Student: The target is a DUF2808 domain-containing protein from Cyanophyceae, with this sequence: MTSDDFQSNPQSRISSSSAGLASASLSSVRRKSALPLVRRAVRSSSDDTFATARSLGTYTGGRLNLRRRDSLSGQDRIDIFSLIVPNGVTLPAAAFRFSIQKGRVRYTLLGSVPSFGIPPQANFTQVLKGQGQINTNSVANTFGAPVVVYFQFERLGKKPTRYNFRVTSG

The starting minibinder is: MKITKKEKTKEFKVDDDTIIRINETEYTYKDDDGDEVTQSNYEVAKEKNGELILKGTFPFFGPQKILN

This is the structural model for those sequences.
């Protein structure tokens, strides 16, 4: 039984739209009454689904060095970032460093295999506050298809929250 | 530290003759502040016409505390 044989069975199915499109459509319709450009409300909604996650690019090897900062205020309760990891690529051991300026943020790390029809699956969830660091393992993508890694930040409570994170290897 | 373990199984039918089966082992514990932490490992199998085409196990990109 070849348990790590994902590489030999590439998926030709396109599934990039399976999880988030319906939600984004409904959000757009509901917010039309405020402005012709509902992108501010949709921008709040546009990064709170996996289909509208903000891209961190594609990791193809070498030094991992990702950094973002943003805020979760008003109706913007969720930010989602995505990183594409091609088949055969190894994410190195890394340090996830964070700073939460006020309040609490629920951090969820997820993975999906869109060409196999596998929607985002949560791998790790933790409530973050203050400053800290989470060390992560090296992991190889042997699925035989690209994996999309998601970094989800959810504001807990009512206060606006600003956060900064950085993921670095070596 | 007290760790709770839970197993979950999901199946996805990708077409008439292809099924993807996902077995998840979910670990739950509390951090130093008493907040819940969840970490999961996954086993994924792909079958076509009843024949196992692919099977793999790996932790997804996660912390070192409860891993591998």
């Amino acid at each position: 039984m070849t348990s790590d044989d994902f590489q030999s069975n590439p998926q030709s199915r396109i599934s990039s739209s399976s999880a988030g499109l319906a939600s984004a459509s409904l959000s757009s319709v509901r917010r039309k009454s405020a402005l012709p450009l509902v992108r501010r409300a949709v921008r709040s909604s546009s990064d709170d689904t996996f289909a509208t996650a903000r891209s961190l690019g594609t990791y193809t090897g070498g030094r991992l060095n990702l950094r973002r900062r943003d805020s979760l205020s008003g109706q913007d309760r969720i930010d989602i970032f995505s990183l594409i990891v091609p088949n055969g690529v190894t994410l190195p051991a890394a340090a996830f460093r964070f700073s939460i300026q006020k309040g609490r943020v629920r951090y969820t790390l997820l993975g999906s295999v869109p060409s196999f029809g596998i929607p985002p699956q949560a791998n790790f969830t933790q409530v973050l506050k203050g400053q800290g660091q989470i060390n992560t393992n090296s992991v190889a993508n042997t699925f035989g298809a690209p994996v999309v890694v998601y970094f989800q930040f959810e504001r807990l409570g009512k206060k606006p929250t600003r956060y900064n994170f950085r993921v670095t290897s070596g | 530290m007290k760790i709770t373990k839970k197993e979950k199984t999901k199946e996805f039918k990708v077409d008439d003759d292809t099924i993807i089966r996902i077995n998840e082992t979910e670990y739950t514990y509390k951090d130093d502040d008493g907040d819940e932490v969840t970490q999961s490992n996954y086993e994924v199998a792909k079958e076509k016409n009843g024949e196992l085409i692919l099977k793999g196990t790996f932790p997804f990109f996660g912390p070192q505390k409860i891993l591998n």

Tutor: All structures and effects on binding here are computed, and none has been checked by experiment.

Student: The binder's loop residue F60 rests against target G111, N123, V147 and V149. What does F60→N do?

Tutor: It is predicted to boost binding, so this variant becomes the template. N60 keeps only target N123, while binder F61 picks up V147. Perhaps a smaller residue lets its neighbor settle into that hydrophobic patch.

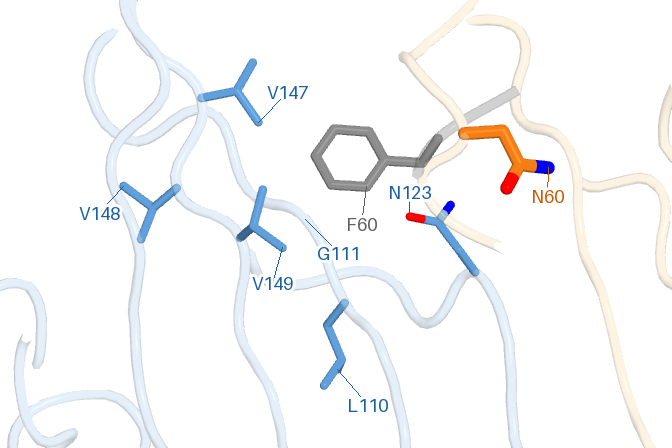
F60→N near target G111, N123, V147 and V149, with the old side chain gray, the new one orange and target residues blue. Only one of the repeated predictions is pictured each time, with dashes for its possible hydrogen bonds; the discussion ignores those that don't recur across predictions.

Student: Next are Q39→R and F61→L. Q39 touches target F124, and F61 sits among target L91, V139, V147 and V149.

Tutor: The pair is expected to reduce affinity sharply, and the template stays. No reliable binding arrangement emerges. Leucine may underfill the site of F61, but the arginine could also be responsible.

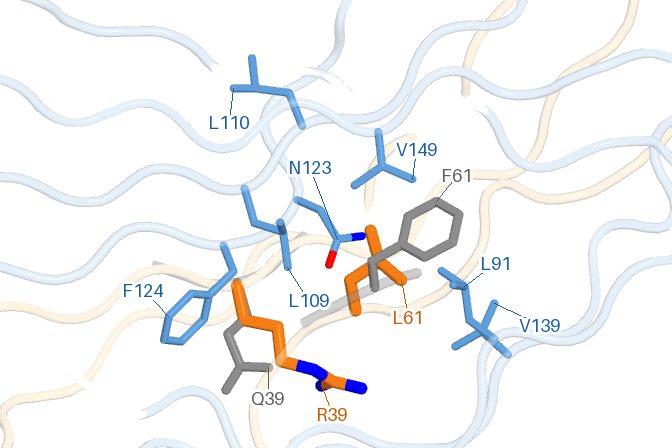
Q39→R and F61→L with target L91, F124, V139 and V149.

Student: What about I22→L and V44→Y? These strand residues contact target Q121 and F143, respectively.

Tutor: Together they are predicted to be helpful, and both enter the template. L22 adds target I118, as does binder F58, and Y44 stays against F143. Better coverage of these hydrophobic side chains is a plausible reason, though the credit cannot be divided.

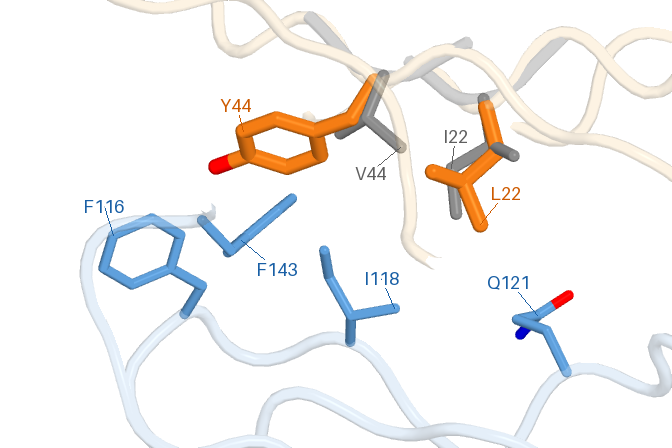
I22→L and V44→Y with target F116, I118, Q121 and F143.

Student: Binder Q64 lies against target N137. How does Q64→P fare?

Tutor: It is predicted to be harmless but no improvement, so the template keeps Q64. Proline makes the same contact, suggesting that the glutamine's amide contributes little.

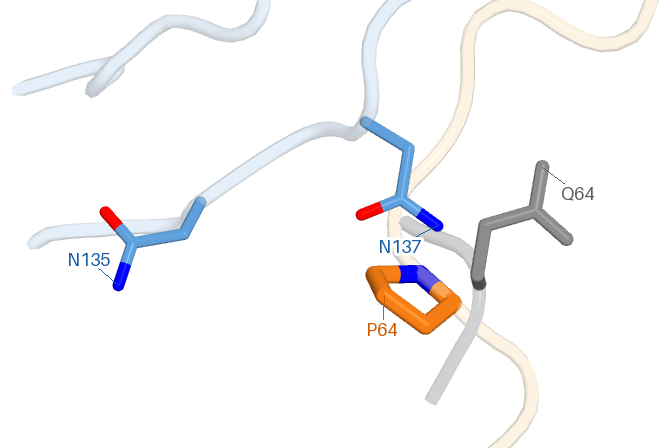
Q64→P beside target N135 and N137.

Student: And D15→V with P59→V? D15 has no consistent partner, while P59 touches target F143.

Tutor: This variant is predicted to diminish binding and is dropped. V15 also finds no partner, and V59 only grazes the target. The binder shifts, and its F61 loses a backbone hydrogen bond to target N123. Proline's rigidity may have held the loop in place.

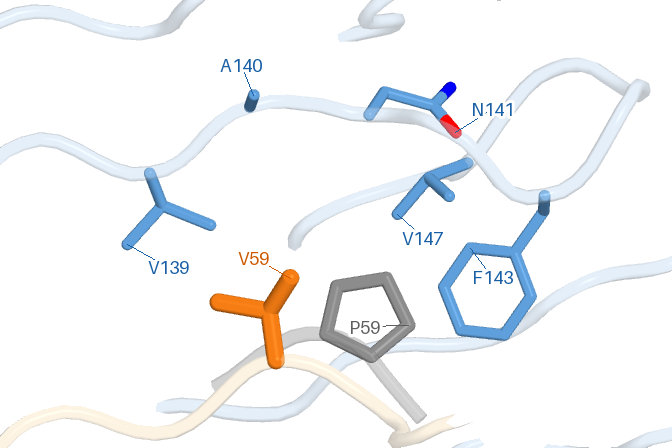
P59→V near target V139, A140, F143 and V147.

Student: Binder T38 forms a backbone hydrogen bond with target T125, and F58 contacts target G111, V113, I118, Q121 and F143. What happens with T38→S and F58→L?

Tutor: Affinity is expected to be enhanced, and this is the new template. S38 keeps the backbone bond, and L58 moves to target F116. Binder P59 gains target V113 and V147, and F61 gains target L109. The smaller leucine may let the loop seat better, although serine could contribute.

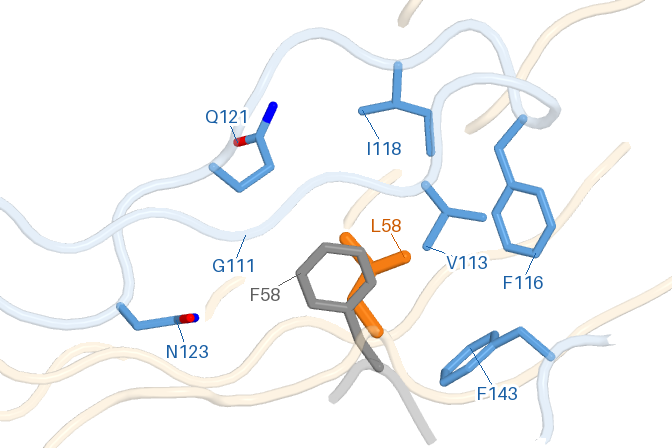
F58→L with target V113, F116, I118, Q121 and F143.

Student: So P59 now lies against target V113, F143 and V147. What of P59→Q alone?

Tutor: It is predicted to be very harmful, so proline stays. Glutamine makes only glancing contacts and the binder shifts, again costing F61 its bond to target N123. This site seems to need proline's compact, rigid ring.

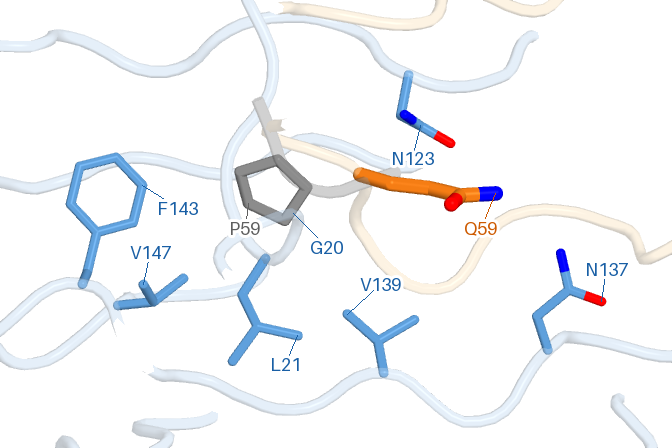
P59→Q with target G20, L21, V139, F143 and V147.

Student: Next come F12→L and N60→L. F12 covers target I118 and P119, and N60 touches target N123.

Tutor: Binding is predicted to diminish, and neither is kept. L12 retains only P119, and L60 hardly reaches N123. Binder I20 and L58 also lose target F116. Either the lost aromatic surface or the lost polar side chain could explain it.

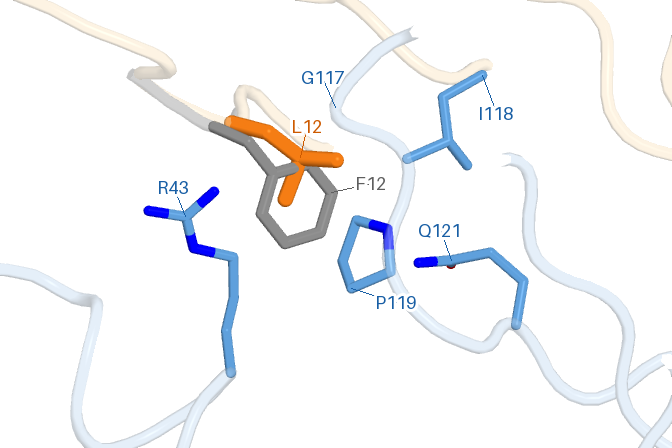
F12→L beside target G117, I118 and P119.

Student: What about Y42→D and F61→E? Y42 lies on target Q121 and A122, hydrogen bonding to the latter's backbone. F61 is surrounded by target L91, L109, G111, V139, V147 and V149.

Tutor: They are expected to reduce affinity greatly, leaving the template unchanged. The binder shifts, D42 just brushes Q121, and E61 contacts only target L109 and T136. Burying a charge in a hydrophobic pocket is probably costly, and aspartate lacks tyrosine's reach.

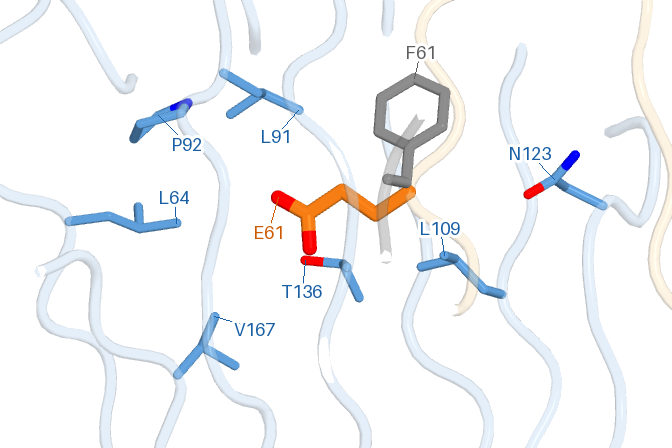
F61→E with target L91, L109, N123 and T136.

Student: How about N60→S with G62→E? N60 touches target N123, while G62 skims target L109, N123, F124, T136 and N137.

Tutor: A large loss of binding is predicted, and both are discarded. Yet S60 hydrogen bonds to N123, and E62 to the backbone of N137. Those bonds may not make up for binder F12, L58 and P59 losing target I118, F116 and V113, respectively.

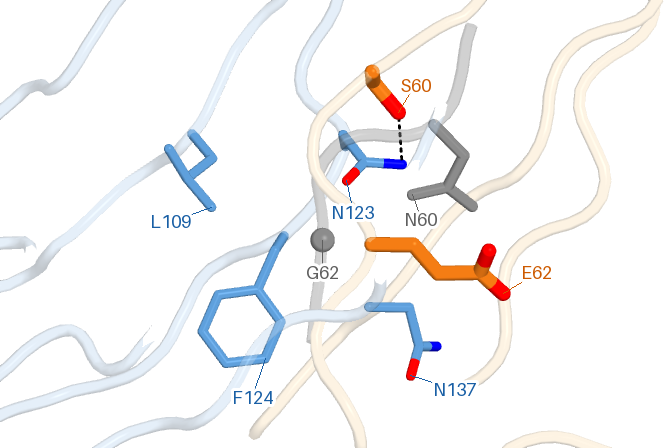
N60→S and G62→E with target L109, N123, F124 and N137.

Student: Binder K10 hydrogen bonds to target Q121, and D33 forms a salt bridge with target K129. What follows from K10→H and D33→R?

Tutor: Affinity is expected to stay about level, and the template stands. H10 has no lasting contact, R33 bonds to the backbone of K129, and binder D35 loses its salt bridge to target R104. These polar pairings appear dispensable, unless the new bond compensates.

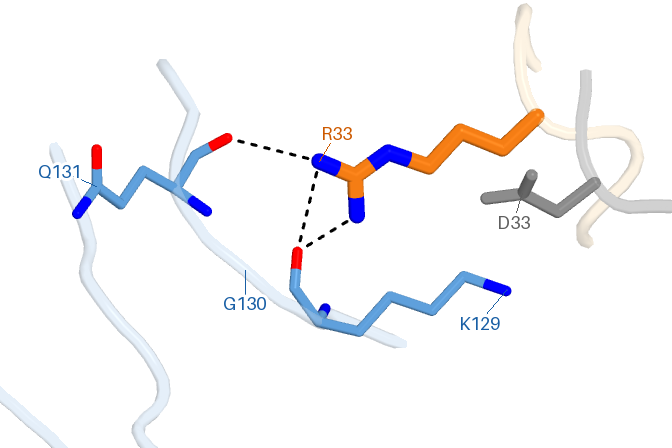
D33→R near target K129, G130 and Q131.

Student: And S40→M with P59→L? S40 pairs with the backbone of target N123, and P59 contacts target V113, F143 and V147.

Tutor: The combination is predicted to be harmful and is set aside. M40 keeps the pairing and adds target A122, but L59 trades proline's partners for target G111 and N123. Binder Y44 also leaves target F116. Again, losing proline may rearrange the loop.

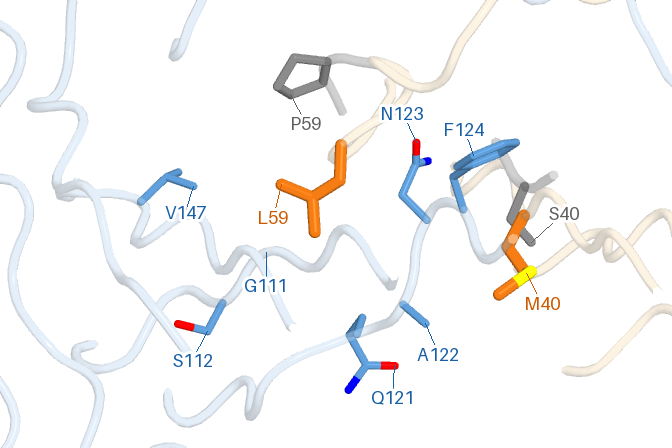
S40→M and P59→L near target G111, A122 and N123, with the old binder overlaid on the new pose.

Student: What do G62→Y and Q64→Y do? G62 makes only light contacts, and Q64 touches target N137.

Tutor: They are expected to reduce affinity, so neither is adopted. Y62 contacts target N123 and F124, and Y64 bonds to the backbone of target N135. However, binder F12 and L22 lose target I118. Added bulk here may disturb packing farther away.

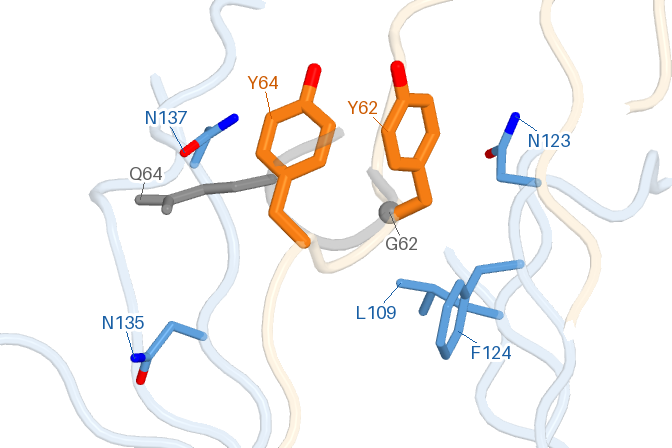
G62→Y and Q64→Y with target N123, F124, N135 and N137.

Student: Now Q64→P comes with L54→K. Q64 touches target N137, and L54 has no consistent contact.

Tutor: This pair is predicted to boost binding and joins the template. P64 keeps N137, and K54 merely brushes target F143, so the contacts do not explain the gain. Proline alone made no difference earlier, which hints at lysine, but that was a different template.

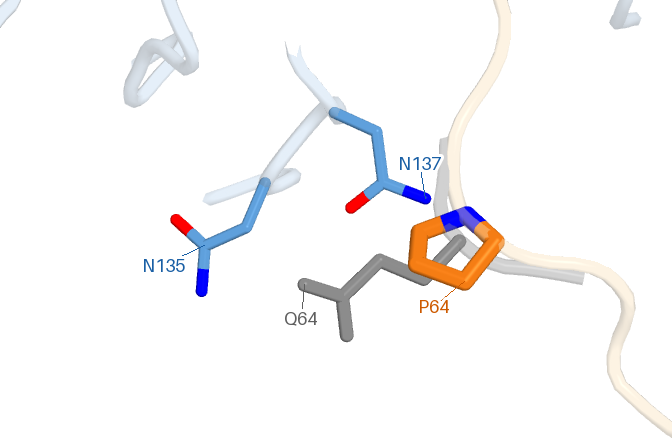
Q64→P next to target N135 and N137.

Student: Binder Y44 now rests on target F116. What about Y44→Q?

Tutor: It is predicted to diminish binding severely, so tyrosine remains. Q44 hydrogen bonds to the backbone of target F143, but binder L58 loses target F116, and P59 loses target V113. The ring probably supports this whole hydrophobic cluster.

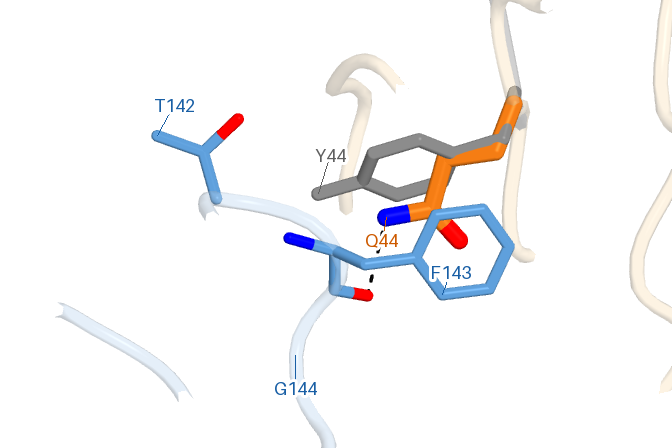
Y44→Q near target T142, F143 and G144, with the old binder overlaid on the new pose.

Student: Then Y42→L and F61→Q? Y42 lies on target Q121 and A122, and F61 occupies the pocket around target L91 and V149.

Tutor: These are predicted to be very harmful and are not kept. The binder shifts, L42 makes only faint contacts, and Q61 retains just L91. Neither seems able to replace an aromatic ring, though their effects cannot be separated.

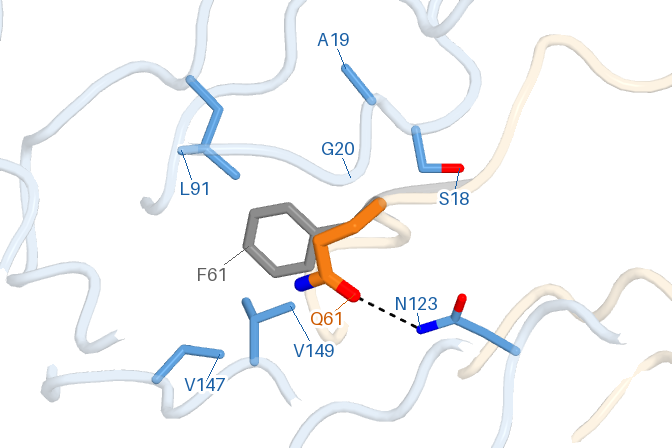
F61→Q with target L91, N123, V147 and V149, with the old binder overlaid on the new pose.

Student: What about G62→N and P63→L? G62 skims the target, and P63 sits against target F124 and I134.

Tutor: Affinity is expected to fall steeply, and the template holds. N62 contacts target L109 and T136, while L63 gives up proline's partners for a backbone bond to target N137. The binder shifts, perhaps because glycine and proline set the shape of this turn.

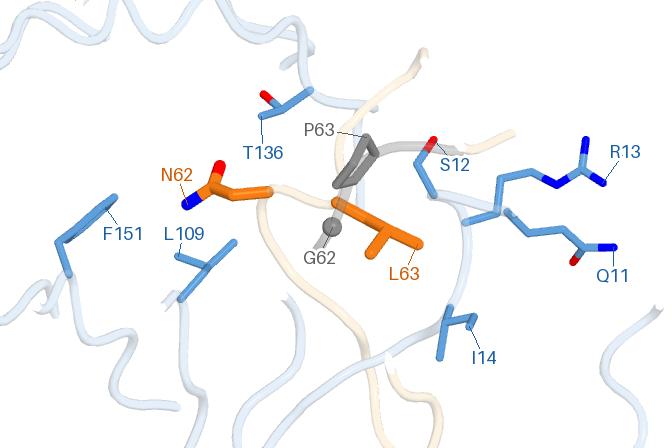
G62→N and P63→L near target L109 and T136, with the old binder overlaid on the new pose.

Student: Which design comes out best overall?

Tutor: The one carrying I22→L, T38→S, V44→Y, L54→K, F58→L, F60→N and Q64→P. It is predicted to bind far better than the start, with a confidently modeled interface. Its sequence is: MKITKKEKTKEFKVDDDTIIRLNETEYTYKDDDGDEVSQSNYEYAKEKNGELIKKGTLPNFGPPKILN

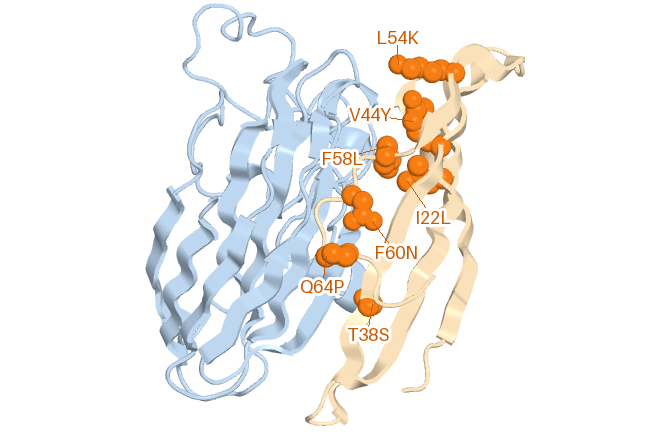
The final complex, with the target pale blue, the binder pale orange and the changed side chains as orange spheres.

Student: So what does this target want from a binder?

Tutor: The predictions favor a strand whose backbone pairs with target N123 and T125 through binder positions 40 and 38, with Y42 alongside. They favor phenylalanine at 61 in the pocket lined by target L91, L109, V139, V147 and V149. They also favor hydrophobic cover for target F116 and I118 from binder F12, I20, L22, Y44 and L58.

The binder's loop does best with proline at 59, asparagine at 60, glycine at 62 and proline at 63, while positions 10, 33 and 64 look more tolerant. The clearest things to avoid are glutamine at 44 or 59, each tried alone. Evidence from paired changes also argues against replacing the rings at 42 and 61, enlarging 62, or trading hydrophobic packing for extra hydrogen bonds.